A phenylalanine on one of the target's strands is the landmark of this site, with a helix, a loop and a strand of the starting binder all gathered around its ring. The target is a NUDIX domain-containing protein from Halobacteria, and the design is a 63-residue minibinder. All structures here are predicted, and every effect on binding is judged from a modelled interface rather than measured.

Target sequence: MPYTLDARRPTYCPHCGDELDALTIEGSTVPSCPDCGLRAFQNPTPCAAATVVDGDSVLLVERGRPPSVGTWSLPGGHVEIDEPPVAAAARELAEETGLAVDPDALVPIGNGFLRFESGDTTISINYAAPRDAVTGTVEPGDDAADARFVSLAEIRETVPTQADVRSGPGDRSMLAGSGPAHVERAIDHFADH

Starting binder: MSYYDKLNDEEKKLLDIAEDMIAQYLISGKDETVIQDREVNGKVFRLTLFEKGKGLPVKVKEV

Backbone model:
Amino acid sequence: MPYTLDARRPTYCPHCGDELDALTIEGSTVPSCPDCGLRAFQNPTPCAAATVVDGDSVLLVERGRPPSVGTWSLPGGHVEIDEPPVAAAARELAEETGLAVDPDALVPIGNGFLRFESGDTTISINYAAPRDAVTGTVEPGDDAADARFVSLAEIRETVPTQADVRSGPGDRSMLAGSGPAHVERAIDHFADH
Amino acid sequence: MSYYDKLNDEEKKLLDIAEDMIAQYLISGKDETVIQDREVNGKVFRLTLFEKGKGLPVKVKEV
């Protein structure tokens, strides 16, 4: 199974095959090979997303393949090598929904960070554009079961099934859901005042 | 009055964090549990997201 070296701590030098040492730099531990002069810095895997806003609705894609089949998500994915995050957002939008947007029309609306149980981490750079800045007709990509505009009202009604954040006696869970915060930020950004 | 409107300040902040976690998780394409701690109003909460059927439950627990 392939893995991202910039998210995982490697065990062996990719140049010579020897086990890496642990080098401390500024209080952080970095795998290193002194003989090869290699330091394997670990960084989050970058992702980018594009939210297309049409009034009180945003474009979502229903996942057709594992993981999370049947869950609705923003268009988005990994940022490729030599690709600015804004370009990745536009590319992912086109690949997943058929819609084209000039990257210059995408505005940043937020970012995020996830830490996985394995120790892998991701960052996301979230962009949005108004519907009138995109061209084409919505057509779900090969891996999508559906793609359509979903109103904030509908999102708020369905969020508890996606974010089953509950409080209960004895486990101290404290939440029940309503709409995604970044979707609300995107809608508010383009609200006509 | 929506369910969200009935939450107190701490609960609203935690829900916003949990919702943001789910959105990022879906974009990442990974199929793996997320565990991270976040500070809200001077308290530290552990948020755990894992895939379970079609729901993506996020459990929140003060640590």

Each round mutates the baseline, meaning the best binder so far, and is compared with it.

Round 1 makes Tyr4→Ala in the binder's N-terminal loop, where the tyrosine has no persistent contact with the target. Predicted affinity is lower. The variant cannot be placed reliably on the target, and the contacts do not explain why.

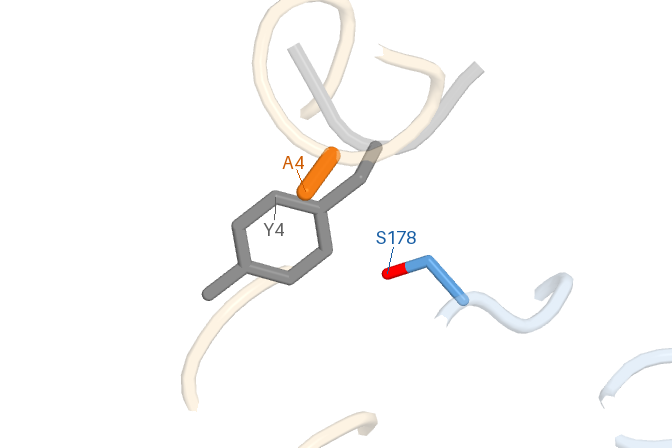
Tyr4→Ala overlaid on the baseline pose near target Ser178, with the old side chain gray, the new one orange and the target's residues blue. The close-ups each come from a single predicted structure, whose polar contacts are dashed; the text follows the consensus of the predictions, so the two can differ.

Round 2 combines Ala18→Met/Leu56→Arg. Ala18, in the helix, does not engage the target, while Leu56, on the third strand, grazes target Ser68, Thr71 and Gln162. The pair is predicted to be strongly deleterious, and no dependable binding mode emerges. Added bulk in the helix or charge on the strand could be responsible, but their effects cannot be separated.

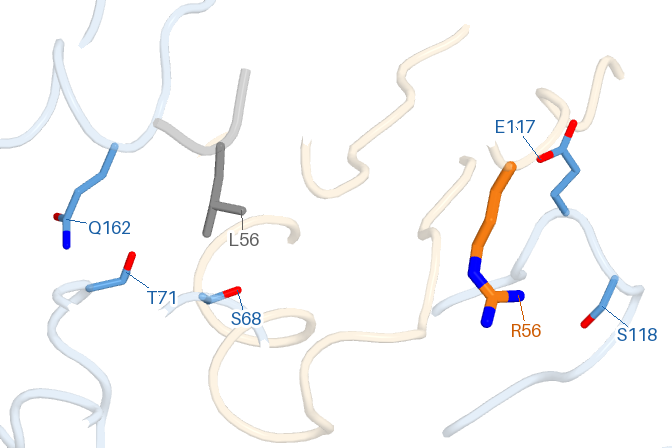
Leu56→Arg overlaid on the baseline pose, with target Ser68, Thr71 and Gln162.

In round 3, Glu51→Tyr replaces a second-strand glutamate that rests against target Ser68 and hydrogen-bonds to its backbone. Predicted binding is greatly reduced. The binder's position becomes uncertain, perhaps because a rigid aromatic ring cannot reproduce the glutamate's polar fit against this target loop.

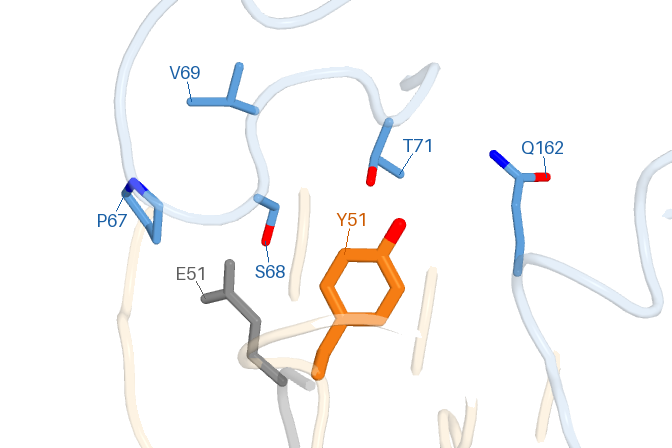
Glu51→Tyr overlaid on the baseline pose beside target Pro67, Ser68 and Val69.

Round 4 tries Val58→Lys at a third-strand position with no regular target partner. The variant is a much poorer predicted binder and has no well-defined placement. Valine suits strands, so a flexible, charged lysine may weaken the binder's own sheet.

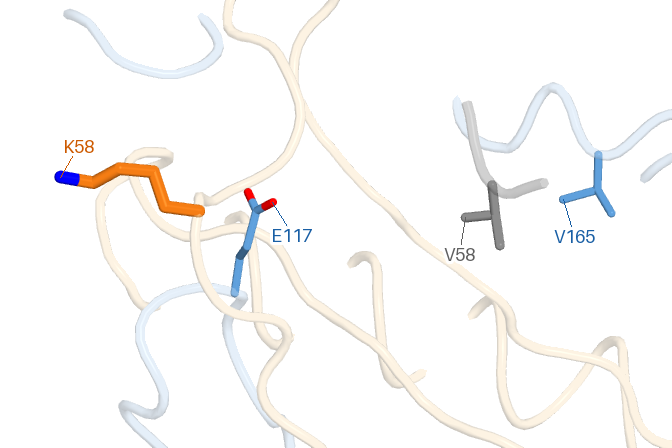
Val58→Lys overlaid on the baseline pose, with target Glu117 and Val165.

Asp20→Tyr, in round 5, changes a helix residue that lightly brushes target His182 and Arg185. It is predicted to destabilize the complex severely, leaving the new contacts unresolved. A small acid may suit the nearby arginine better than a bulky, neutral ring does.

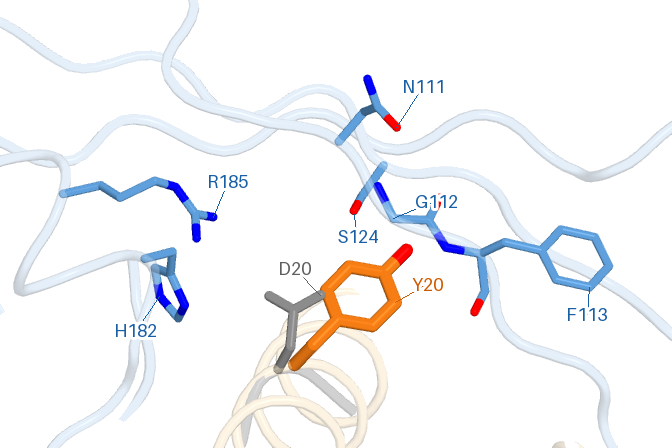
Asp20→Tyr overlaid on the baseline pose near target Phe113, His182 and Arg185.

Round 6 makes Glu32→Val in the loop after the helix. The glutamate lies against target Phe116 and Ser118, hydrogen-bonding to the backbone of Glu117 and Ser118 and to the Ser118 side chain, although it is close to the like charge of target Asp120. Predicted affinity is far lower. No reliable pose remains, which suggests that the hydrogen bonds, which a valine side chain cannot make, outweigh any repulsion.

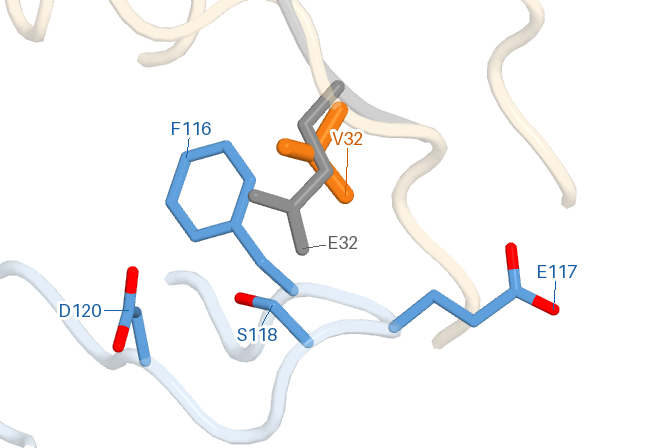
Glu32→Val among target Phe116, Glu117, Ser118 and Asp120.

Round 7 introduces Ala23→Leu in the helix, where the alanine makes no lasting target contact. Predicted binding is improved, and this becomes the baseline. The leucine reaches target Leu74, Gly177, Gly179 and His182, plausibly filling space that a methyl group leaves empty. The binder also shifts. Its Gln24 trades a hydrogen bond to the backbone of target Phe113 for one to Ser124, its Leu26 and Ser28 meet target Arg63 and Thr122 respectively, and its Ile27 leaves target Gly76. Some of the gain may come from this reseating.

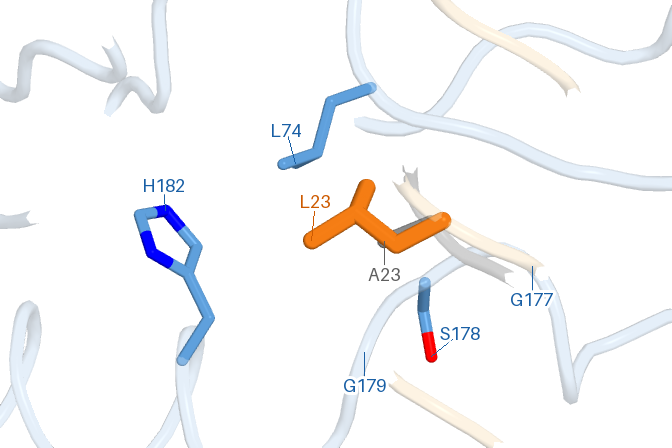
Ala23→Leu with target Leu74, Gly177, Gly179 and His182.

Round 8 reverses a charge with Lys59→Glu, on the third strand, where the lysine only skims target Gly168. The mutation is predicted to be deleterious. The glutamate makes glancing contact with target Arg166 without forming a salt bridge, and such marginal contacts offer no clear reason for the loss.

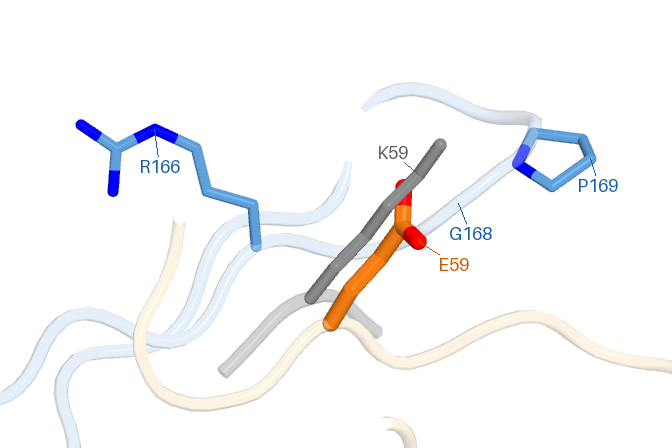
Lys59→Glu near target Arg166, Gly168 and Pro169.

In round 9, Glu10→Pro alters a residue early in the helix that has no consistent target contact. The result is a poorer predicted binder. Proline finds no partner either, but the pose moves: binder Ser2, Glu19 and Ile27 gain contacts with target Arg156, Gly179 and Gly77, respectively. Meanwhile binder Leu23 and Ser28 part from target Gly179 and Thr122, and binder Glu32 loses its hydrogen bond to the target's Glu117 backbone. Proline may alter the start of the helix and so change how it sits.

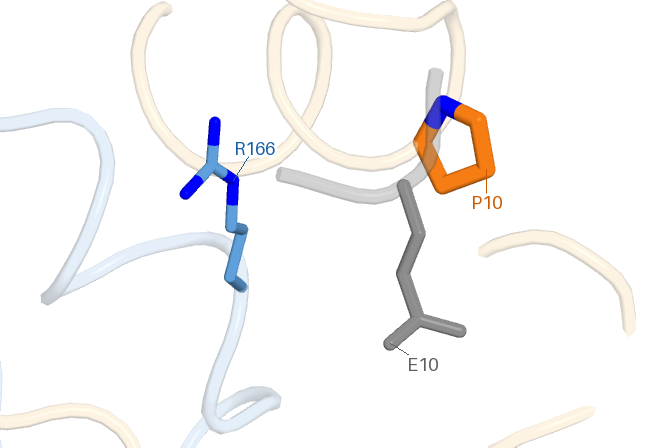
Glu10→Pro with target Arg166.

Round 10 tests Val34→Ile on the first strand, where the valine nestles against target Leu114 and Phe116. Predicted binding is sharply reduced, and the complex is no longer modelled with confidence. Isoleucine is also hydrophobic and branched but is one carbon larger, so the fit here is probably tight.

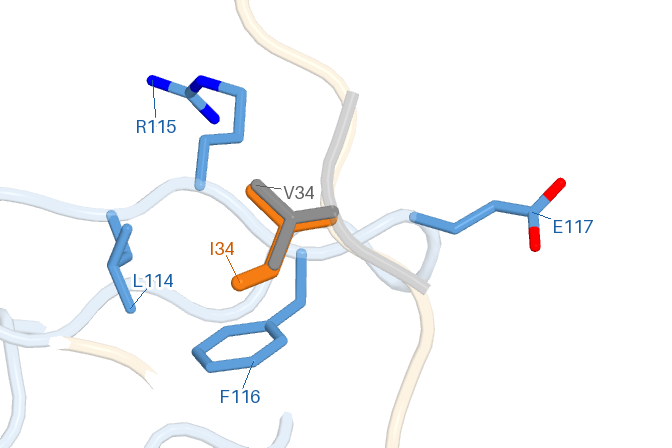
Val34→Ile against target Leu114, Arg115, Phe116 and Glu117.

Round 11 makes Met21→Gln in the helix, where the methionine now has only faint contact with target Leu114. Predicted affinity is much lower. The variant lacks a trustworthy pose, possibly because a polar amide disrupts hydrophobic packing within the binder as well as beside that leucine.

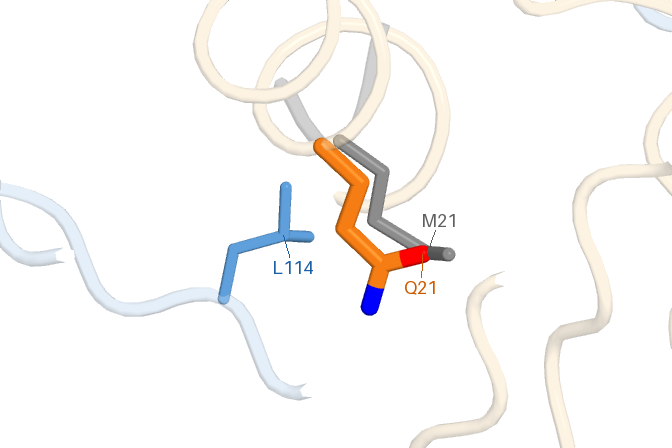
Met21→Gln beside target Leu114.

Pro57→Val, in round 12, replaces a third-strand proline that leans on target Pro169. It is predicted to be beneficial and joins Leu23 in the baseline. The valine has no stable target contact in this model, but the binder moves, so that its Gln36 packs against target Arg115 and its Tyr3 leaves target Pro160. The benefit may be indirect, since valine restores a backbone NH and favors a regular strand.

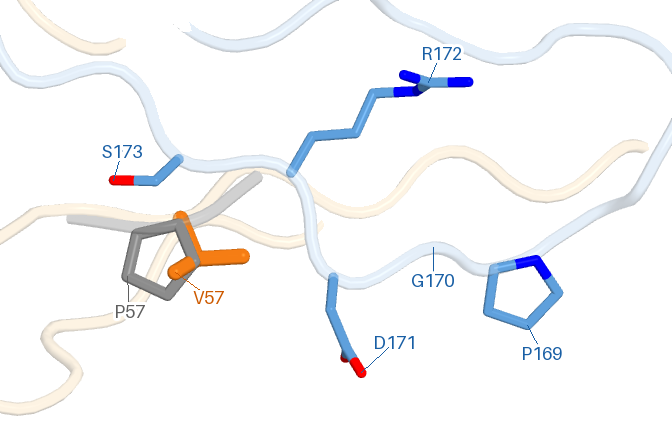
Pro57→Val near the target stretch from Pro169 to Ser173.

Round 13 tries Lys30→Arg at a loop position that contacts target Phe116 and forms a salt bridge with target Asp120. Predicted binding is essentially unchanged, so the baseline keeps its lysine. Arginine preserves both interactions, suggesting that either long, positive side chain serves.

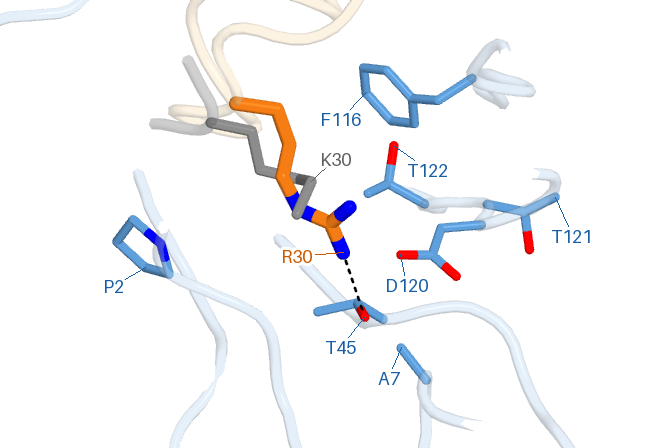
Lys30→Arg with target Phe116, Asp120 and Thr122.

Round 14 pairs Lys30→Arg/Gln36→Met. The lysine engages target Phe116 and Asp120 as before, while Gln36, on the first strand, touches target Leu114 and Arg115 and hydrogen-bonds to the latter's backbone. The pair is predicted to stabilize the complex, and both mutations enter the baseline. Arg30 keeps the lysine's interactions, though it nears the like charge of target Arg8. Met36 gives up the hydrogen bond and lies across target Phe113, Leu114 and Arg115. Because Arg30 alone is neutral, the methionine's broader nonpolar packing is the likely source of the gain, although the two could cooperate.

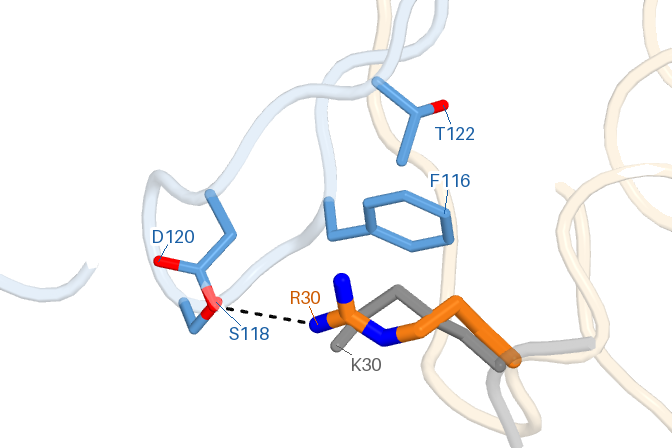
Lys30→Arg in the double mutant, with target Phe116, Ser118, Asp120 and Thr122.

Round 15 returns to the N-terminal loop with Tyr4→Arg, where the tyrosine still has no settled target contact. The mutation is predicted to be neutral and is not kept. Arginine does not engage the target either. Given the loss with alanine on an earlier baseline, side-chain size may matter more here than aromaticity.

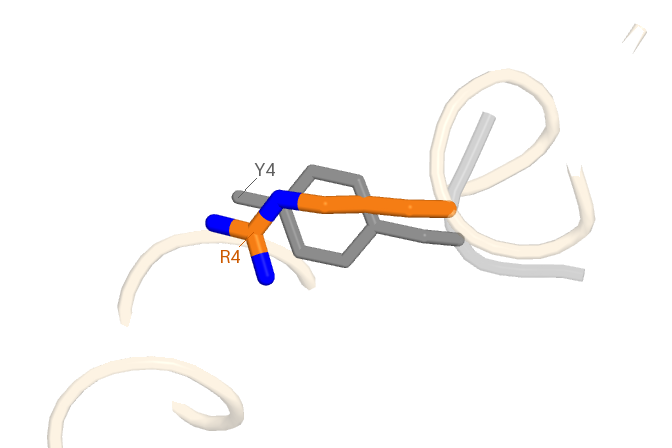
Tyr4→Arg, with no target residue near enough to be shown.

Round 16 makes Thr33→Met just before the first strand, where the threonine packs against target Glu117 and shares a backbone hydrogen bond with it. Predicted affinity is lower, and the baseline stands. Methionine retains both interactions, but binder Leu7 and Ile22 lose touch with target Met174 and Ser178. The branched threonine may help shape the loop, though the local contacts do not account for these distant losses.

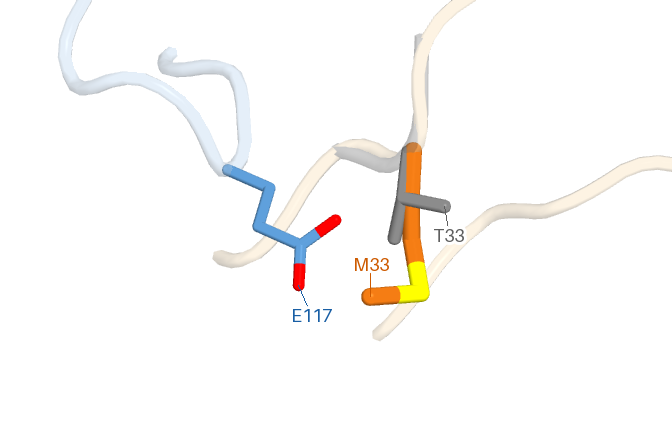
Thr33→Met beside target Glu117.

The best design overall comes from round 14 and carries Ala23→Leu/Lys30→Arg/Gln36→Met/Pro57→Val. Its predicted affinity is far higher than that of the starting binder, and its interface is modelled with confidence.

Final binder: MSYYDKLNDEEKKLLDIAEDMILQYLISGRDETVIMDREVNGKVFRLTLFEKGKGLVVKVKEV

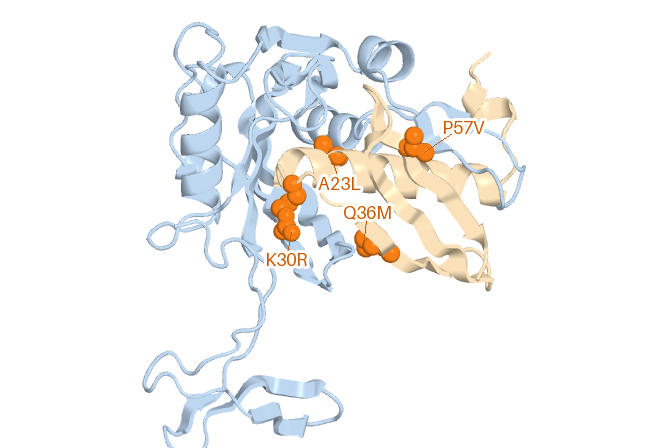
The final complex, with the target pale blue, the binder pale orange and the side chains that differ from the start as orange spheres.

The predictions favor a binder that follows the target segment from Phe113 to Asp120 closely. Binder Thr33 and Ile35 pair backbone to backbone with target Glu117 and Arg115, while binder Tyr25, Arg30, Glu32 and Val34 surround target Phe116. On the binder, this region appears to want lysine or arginine at 30, a hydrogen-bonding glutamate at 32, threonine at 33, a compact valine at 34 and probably a flexible nonpolar side chain at 36.

Along the helix, the models favor methionine at 21 and a leucine at 23 that reaches target Leu74 and His182. In the sheet, they favor glutamate at 51 facing target Ser68, and strand-forming valines at 57 and 58. In the final model, binder Val57 rests on target Asp164, and binder Leu56 and Val58 make backbone hydrogen bonds with target Gln162 and Asp164.

The predictions argue against tyrosine in place of the binder's acids at 20 and 51, valine at 32, extra bulk at 33 or 34, and a polar amide at 21. They also disfavor alanine at 4, proline at 10, lysine at 58 and glutamate at 59, so a position with little or no target contact is not necessarily free to change.